Substitutions in an antibody Fv directed at a cysteine methyltransferase

The target was a cysteine methyltransferase from Candidatus Jorgensenbacteria, or possibly one domain of it.

Target sequence (residues given without a prefix): MKKKLSFKEKVWTAAKFIPPGKVSTYKEISRIINQPQAFRAVGQALNKNKNLYPPKFSGKILAGEKIPCHRVIRSSGFIGGYVKGQREKIRILKKEGVQIKNCRIDLKRFCFIFGSKNIRRFGKLK

Starting Fv (heavy chain H: and light chain L:, each numbered sequentially): VH: EVQLVESGGGLVQPGGSLRLSCVASGFDISNFAMNWVRQAPGKGLEWLSYISSLGGYTYYADSVKGRFTISRDNAKNSMYLQMNSLRAEDTAVYYCVRFGGPNDGPPVNPKELSWGQGTLVTVSS VL: DIVMTQSPLSLPVTPGEPASISCRSSQSLVIFGINLLDWYLQKPGQSPQLLIYLGSNRLSGVPDRFSGSGSGTDFTLKISRVEAEDVGVYYCMQWIDGYTFGQGTRLEIK

Structure prediction before any mutation:
Amino acid sequence: MKKKLSFKEKVWTAAKFIPPGKVSTYKEISRIINQPQAFRAVGQALNKNKNLYPPKFSGKILAGEKIPCHRVIRSSGFIGGYVKGQREKIRILKKEGVQIKNCRIDLKRFCFIFGSKNIRRFGKLK
Amino acid sequence: EVQLVESGGGLVQPGGSLRLSCVASGFDISNFAMNWVRQAPGKGLEWLSYISSLGGYTYYADSVKGRFTISRDNAKNSMYLQMNSLRAEDTAVYYCVRFGGPNDGPPVNPKELSWGQGTLVTVSS
Amino acid sequence: DIVMTQSPLSLPVTPGEPASISCRSSQSLVIFGINLLDWYLQKPGQSPQLLIYLGSNRLSGVPDRFSGSGSGTDFTLKISRVEAEDVGVYYCMQWIDGYTFGQGTRLEIK
């Protein structure tokens, strides 16, 4: 019997797919987990994860011990919060090769696109 | 350059034990889950075991569960496979493998994906 | 347990002609629109090497003649024009629940 994922577990699982050197947004995570209005709650699930580790949950793909919460930022390009503070978030992202200027990231260059073909892309003309 | 180097293979009698080592270089193993995979001569690939980045989660294929133990020492950038109660069907090349990117995520750089060259274990009377 | 089934198991090909390898899973490999299915090539005498990840993404340095497609339970690896260096055994691997390889497809030159 397949275990149903909680809201936090969905958020953490989606975040695990963001590779180093790329970012996503709270809004994109909320969209990909099928809760498009919940982007503030996504931020809460990520920014208040004091251990940076999920509790153990179902499925081997979900067994990882580190959640890259630092790779999720605001859709405006602003860095946003982090459990160890914004300065540490910036330090880690820079170590991963993300360029940051005035606490802002160019989403056209650094945004990770979920899925293979039908996910809305960041950085389209506004 | 990312490298994984296995050692500790050799000839062992049935019922015996052997400990394989895997030393990583070019990356910090503590950020990655690690795996063991084997290939019997002339046969396909068989996944054996998984260990999470900090060692909190381990998984085993049914064929080795209870006989093999995966472990890691992140300070030494190393992973191990303790093999007990060895059988003839355990004869294989054993590979140390990193399947995913950091945090068990998708790979994004070929230099971050690695199979070792393998170490041969022969279980024979 | 997820069963991964490849076909054909043996694939003799004339150089310059296309090749197609099928991989079928007993369960869907999709989570959040992402296919957790990779393709490996093991050339003779070598360790396996990743070709395609997440169903369709070619690893850097893999020639354009390799392509992956499919979703859910059915996946295909295609080689548009087979070259002598493509000889080896091709494996699909799922990683949505543990790791499981297909049986392998041995590609040989006729």

All structures and binding outcomes described here were predicted by computation, not measured.

1. The first mutant combined H:S52->H and L:W95->E, and predicted affinity fell sharply from that of the starting design. H:S52 in CDR-H2 had hydrogen-bonded to target E65, while L:W95 in CDR-L3 had rested against I61. The mutant could not be placed reliably. Histidine may have crowded E65, or glutamate may have been a poor partner for the nonpolar I61.

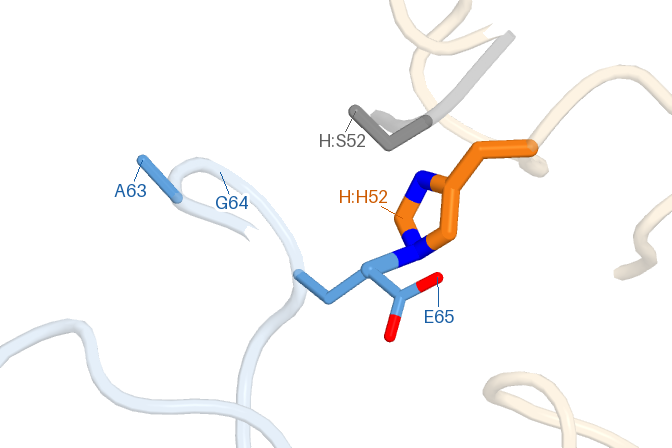
H:S52->H beside target A63, G64 and E65, with the old side chain gray, the new one orange and target residues blue. Throughout, dashed lines are the polar contacts of just the one model drawn; some don't hold up in repeat predictions, and the text doesn't count them.

2. With H:G55->R, L:F32->E and L:L36->W, computed binding went down. The H:G55 backbone had bonded to E65, L:L36 had contacted F17, and L:F32 had lain against the helical residues K10, T13, A14 and I33. Putting a charge on this largely nonpolar patch was a plausible cost, but the binding mode was uncertain and no substitution was tested alone.

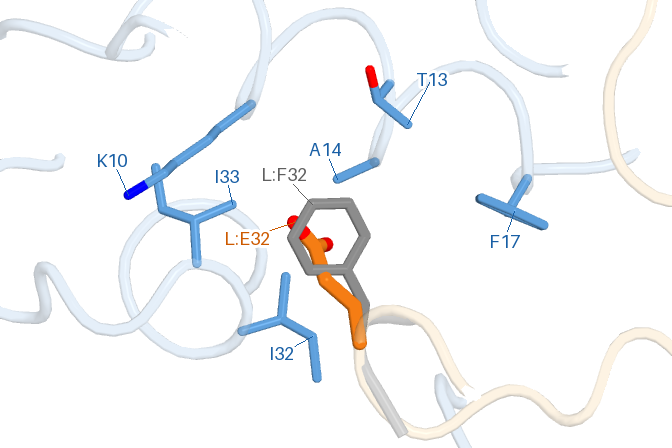
L:F32->E near target K10, T13, A14 and I33, with the mutant superimposed on the earlier design's pose.

3. On its own, L:I34->S lowered predicted affinity and left the complex poorly defined. This CDR-L1 isoleucine had leaned on target F17, and a small, polar serine probably could not cover the aromatic ring as well.

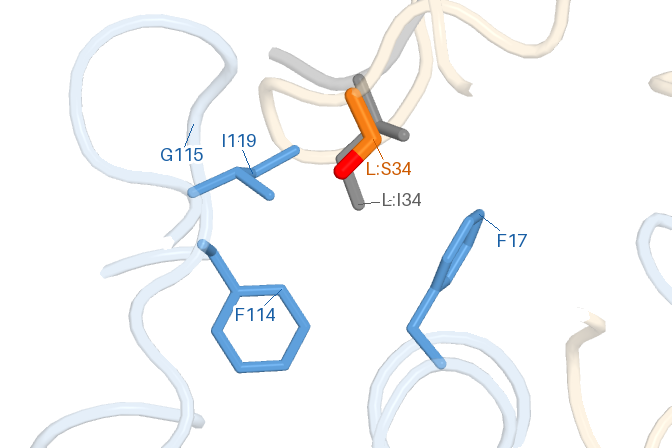
L:I34->S with target F17, F114, G115 and I119.

4. Computed binding dropped steeply when L:I31->T was paired with L:I34->E. Both isoleucines had contacted F17. No dependable structure emerged, but making two of that ring's neighbours polar would be expected to weaken its hydrophobic packing.

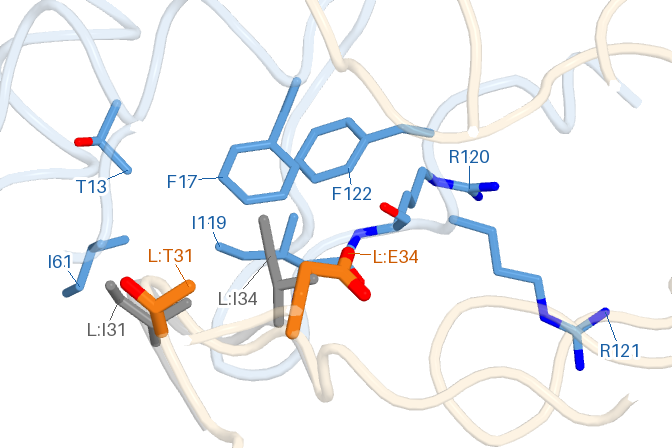
L:I31->T and L:I34->E with target T13, F17, I61 and I119.

5. H:Y57->F together with L:I31->T brought predicted affinity down, without a trustworthy pose. The CDR-H2 tyrosine had contacted K56, A63 and E65 and hydrogen-bonded to the K56 backbone. Phenylalanine lacks its hydroxyl, and threonine offers F17 less nonpolar surface, so either could have been responsible. The starting design remained the running best.

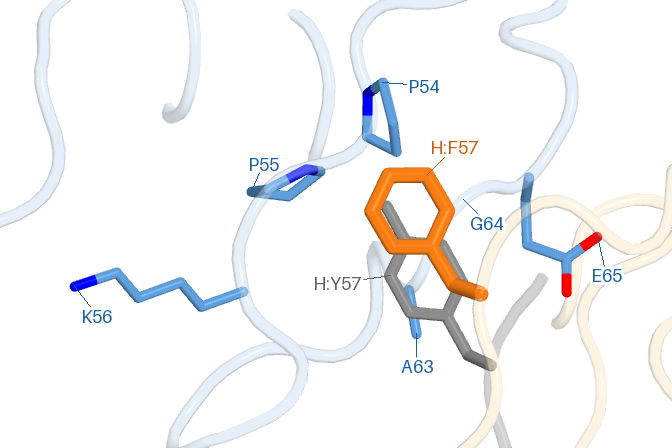
H:Y57->F with target K56, A63 and E65.

6. The mutant carrying H:S53->E, H:D104->K and L:I96->L rose in predicted affinity and became the running best. The Fv shifted, and L:L96 settled against I61, which the isoleucine had only grazed. H:K104 in CDR-H3 brushed P20 instead of K16 and G64. However, H:E53 lay near the like charge of E65, H:P102 left P20 and H:P106 left F17. These mixed changes did not clearly account for the gain.

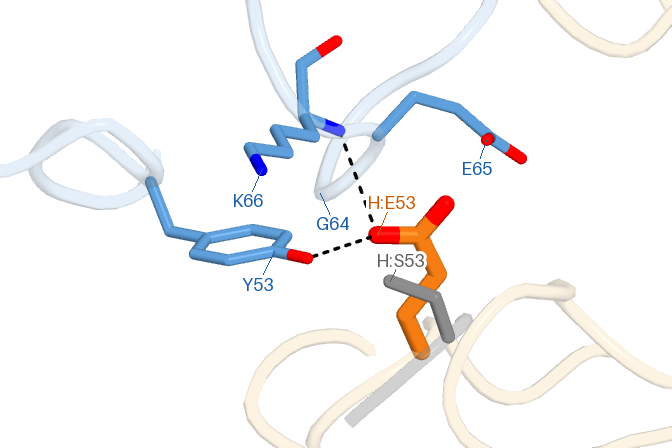
H:S53->E with target Y53, G64, E65 and K66.

7. L:I34->T alone sent computed binding far below the running best, and the docking became unreliable. Threonine is branched like isoleucine but smaller and polar. As with serine, the likely cause was the loss of hydrophobic contact with F17.

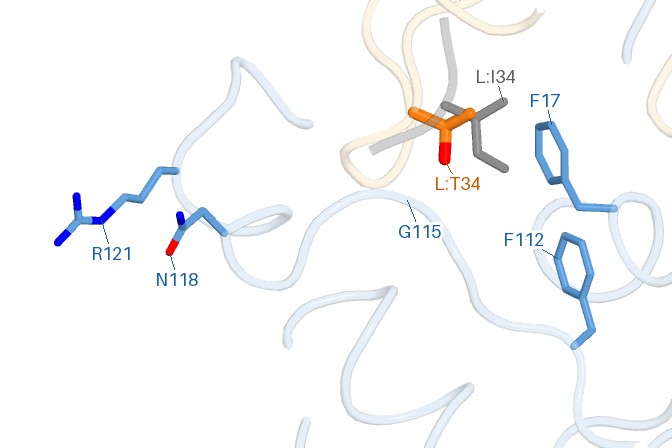
L:I34->T with target F17, F112 and G115.

8. After H:G56->R and L:I31->L, computed binding went up, and both substitutions were carried forward. The glycine had scarcely reached K56, whereas the long arginine hydrogen-bonded to the backbone of target Y53. L:I31 had by then been contacting I61, and leucine spanned both I61 and F17. The pose moved, adding a bond from the H:A33 backbone to E65. Any of these gains might have contributed.

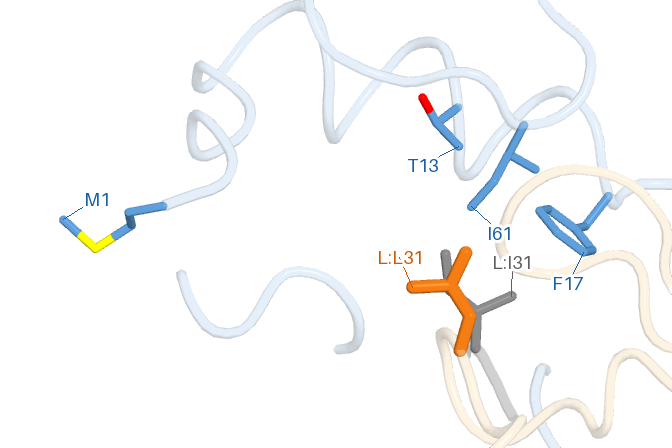
L:I31->L with target T13, F17 and I61.

9. Predicted affinity was essentially unchanged by L:F32->Y, which was not retained. Tyrosine kept the ring's contacts with T13, A14, F17, I32 and I33 and added a hydrogen bond to the K10 backbone, while H:E53 lost its bond to target Y53. The patch appeared to accept either aromatic residue.

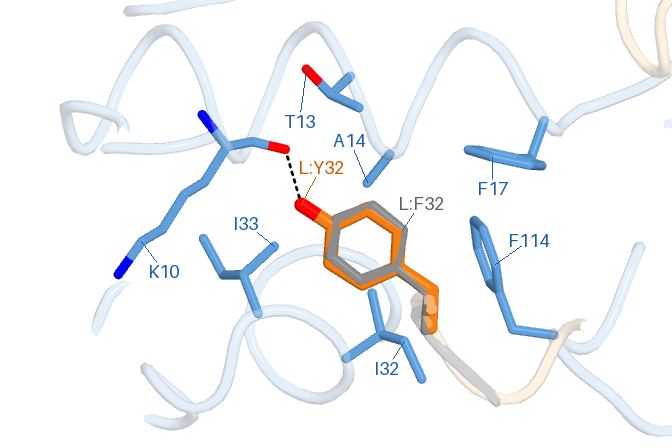
L:F32->Y with target K10, T13, A14, F17, I32 and I33.

10. H:K104->E and L:D97->E together made predicted affinity fall. In the running best, H:K104 had formed a salt bridge with E65, which a glutamate could not do. L:97 remained peripheral, skimming G59 instead of K60. The Fv shifted, so that H:S52 and H:E53 gained bonds to E65, but the bonds from H:A33 to E65 and H:E53 to Y53 broke. The charge reversal was a plausible cause, though it was not isolated.

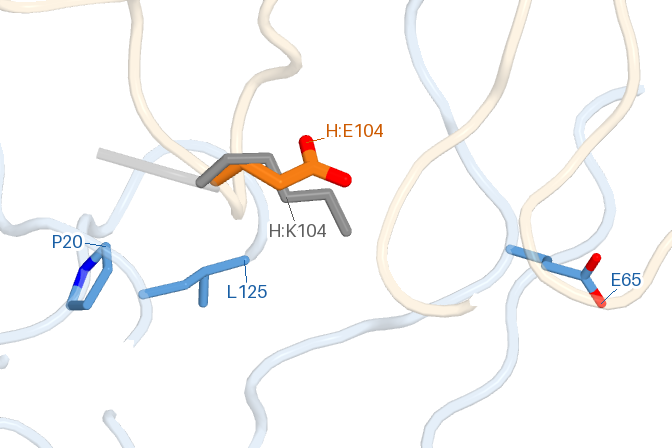
H:K104->E with target P20 and E65.

11. Computed binding also went down with H:R56->K and L:L96->Y. Lysine kept the positive charge but made no lasting contact, suggesting that the bond to the Y53 backbone needed arginine's reach or geometry. L:Y96 only skimmed G59 and I61, scarcely more than leucine had touched. The bonds from H:A33 to E65 and H:E53 to Y53 were lost too.

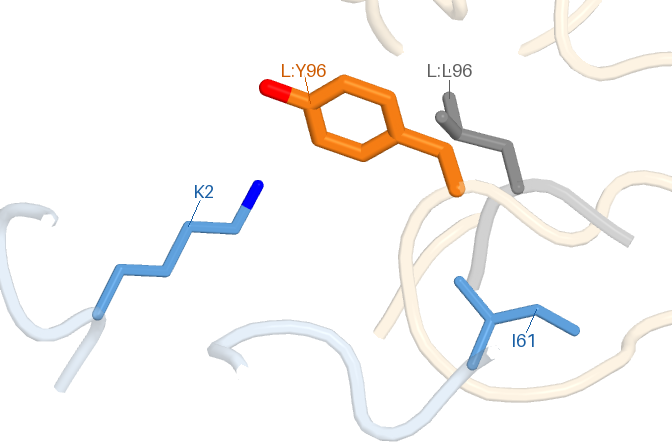
L:L96->Y with target K2 and I61.

12. Combining H:L54->I, H:Y57->F and L:F32->L produced a large fall in predicted affinity. In a shifted pose, H:54 moved from Y53 to E65, and H:F57 lacked the tyrosine's hydrogen bonds to the backbone of P54, P55 and K56. L:L32 reached K10 but gave up F17 and I32. H:A33, H:S52 and H:E53 also lost contacts. Although chemically conservative, these substitutions appeared to loosen both chains' hold on the target.

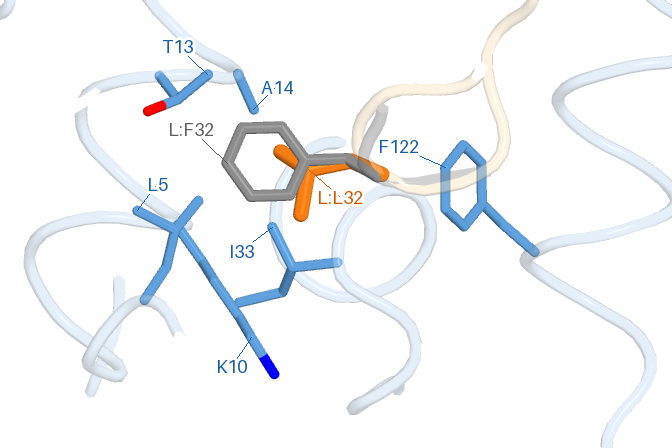
L:F32->L near target K10, T13, A14 and I33, with the earlier binder superimposed on the new pose.

13. With H:Y50->F and H:S52->W, computed binding went down drastically and no credible placement was found. H:Y50 had hydrogen-bonded to the A63 backbone, and H:S52 had sat against G64. Removing the tyrosine hydroxyl or forcing a bulky indole against this loop could each have disrupted the fit.

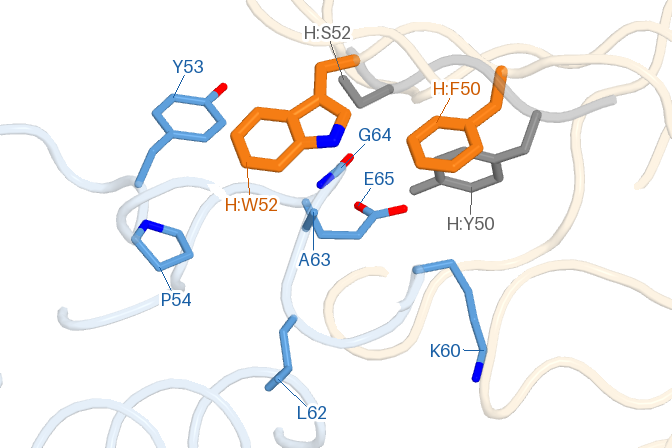
H:Y50->F and H:S52->W with target L62, A63, G64 and E65.

14. Predicted affinity fell for the mutant bearing H:G105->R, L:L59->A and L:D97->E. H:R105 lost the glycine's faint contact with P19 and P20, L:59 in CDR-L2 had no stable contact before or after, and L:E97 merely grazed G59 and K60. The effect may have been indirect: H:Y57 and L:I34 gained contacts, but L:W95 left L62, and the bonds from H:A33 to E65 and H:E53 to Y53 disappeared.

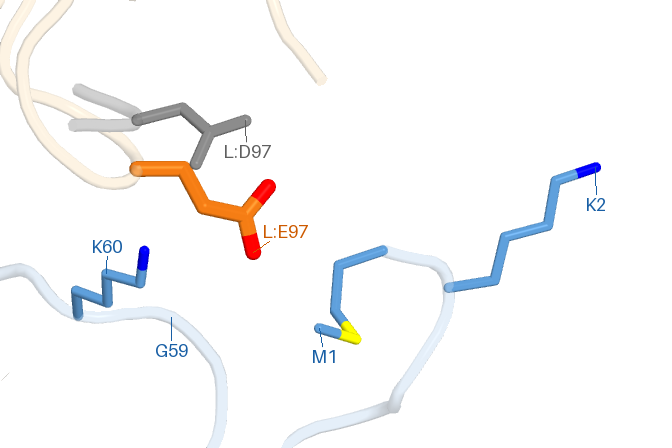
L:D97->E with target G59 and K60.

15. The single substitution H:G101->A raised predicted affinity and gave a new running best. Like glycine, alanine lay only at the edge of L62, so direct contact explained little. Elsewhere, H:Y50 closed on A63, H:Y57 met F57 and H:E53 bonded to the K66 backbone, although L:L31 left I61. The methyl group may have restricted CDR-H3 to a shape that seated the neighbouring CDR-H2 better.

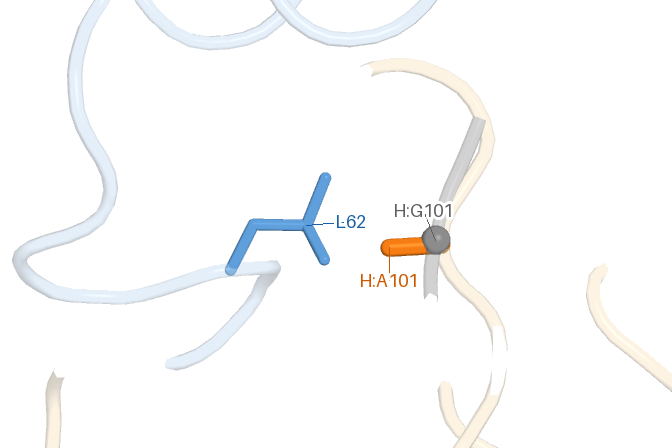
H:G101->A with target L62.

16. L:G33->S, L:I34->W and L:L96->Y drove computed binding down steeply. Tryptophan kept F17 and added F114 and G115, but L:S33 lost the glycine's light contact with G115 and S116, and L:Y96 skimmed G59 instead of I61. As the Fv moved, the light chain gained contacts with K10 and I61, while H:A33, H:Y50 and H:E53 lost interactions with E65, A63 and Y53, respectively. Extra light-chain bulk may have displaced the heavy chain.

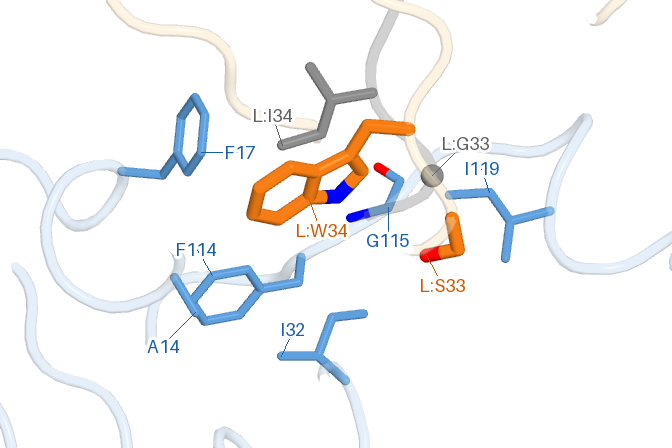
L:G33->S and L:I34->W with target F17, F114 and G115.

The best design overall was mutant 15, which carried H:S53->E, H:G56->R, H:G101->A, H:D104->K, L:I31->L and L:I96->L. Its interface was modelled with confidence, and its predicted affinity was far above that of the starting design.

Final sequence: VH: EVQLVESGGGLVQPGGSLRLSCVASGFDISNFAMNWVRQAPGKGLEWLSYISELGRYTYYADSVKGRFTISRDNAKNSMYLQMNSLRAEDTAVYYCVRFGAPNKGPPVNPKELSWGQGTLVTVSS VL: DIVMTQSPLSLPVTPGEPASISCRSSQSLVLFGINLLDWYLQKPGQSPQLLIYLGSNRLSGVPDRFSGSGSGTDFTLKISRVEAEDVGVYYCMQWLDGYTFGQGTRLEIK

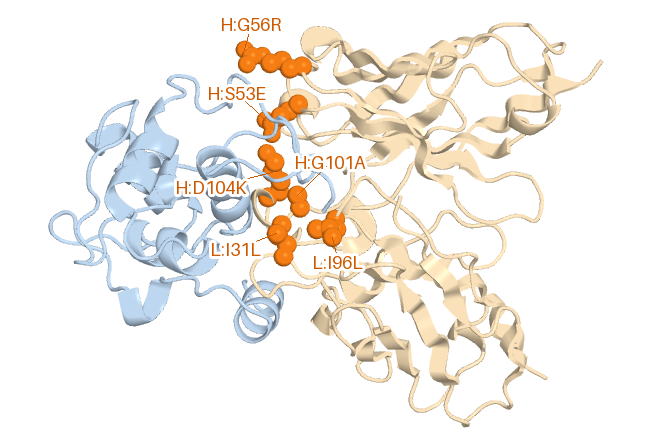
The final complex, with the target pale blue, the Fv pale orange and side chains that differ from the start shown as orange spheres.

The predictions favored a binder that held two regions of the target. The first was the hydrophobic surface around F17, contacted by L:L31, L:I34, L:L36, L:W95 and H:P102. It was best served by isoleucine at L:34 and an aromatic ring at L:32, which also covered T13, A14, I32 and I33. The second was the loop from Y53 to K66, which suited the hydrogen-bonding tyrosines H:Y50, H:Y57 and H:Y59 along its backbone and a small residue at H:52. H:E53 and H:L54 met Y53, the H:A33 backbone bonded to E65, and L:D97 paired with K60. Beyond the loop, H:N103 bonded to K16 and R71.

Alanine at H:101 was the only gain traced to a single substitution. H:R56 and H:K104 arrived in improved mutants, but neither kept a firm contact in the final model. The predictions argued against small polar residues at L:34. Less conclusively, because these changes came in combinations, they also disfavored acidic residues on the hydrophobic surface, bulk at H:52 or L:34, and removal of the hydroxyls of H:Y50 and H:Y57.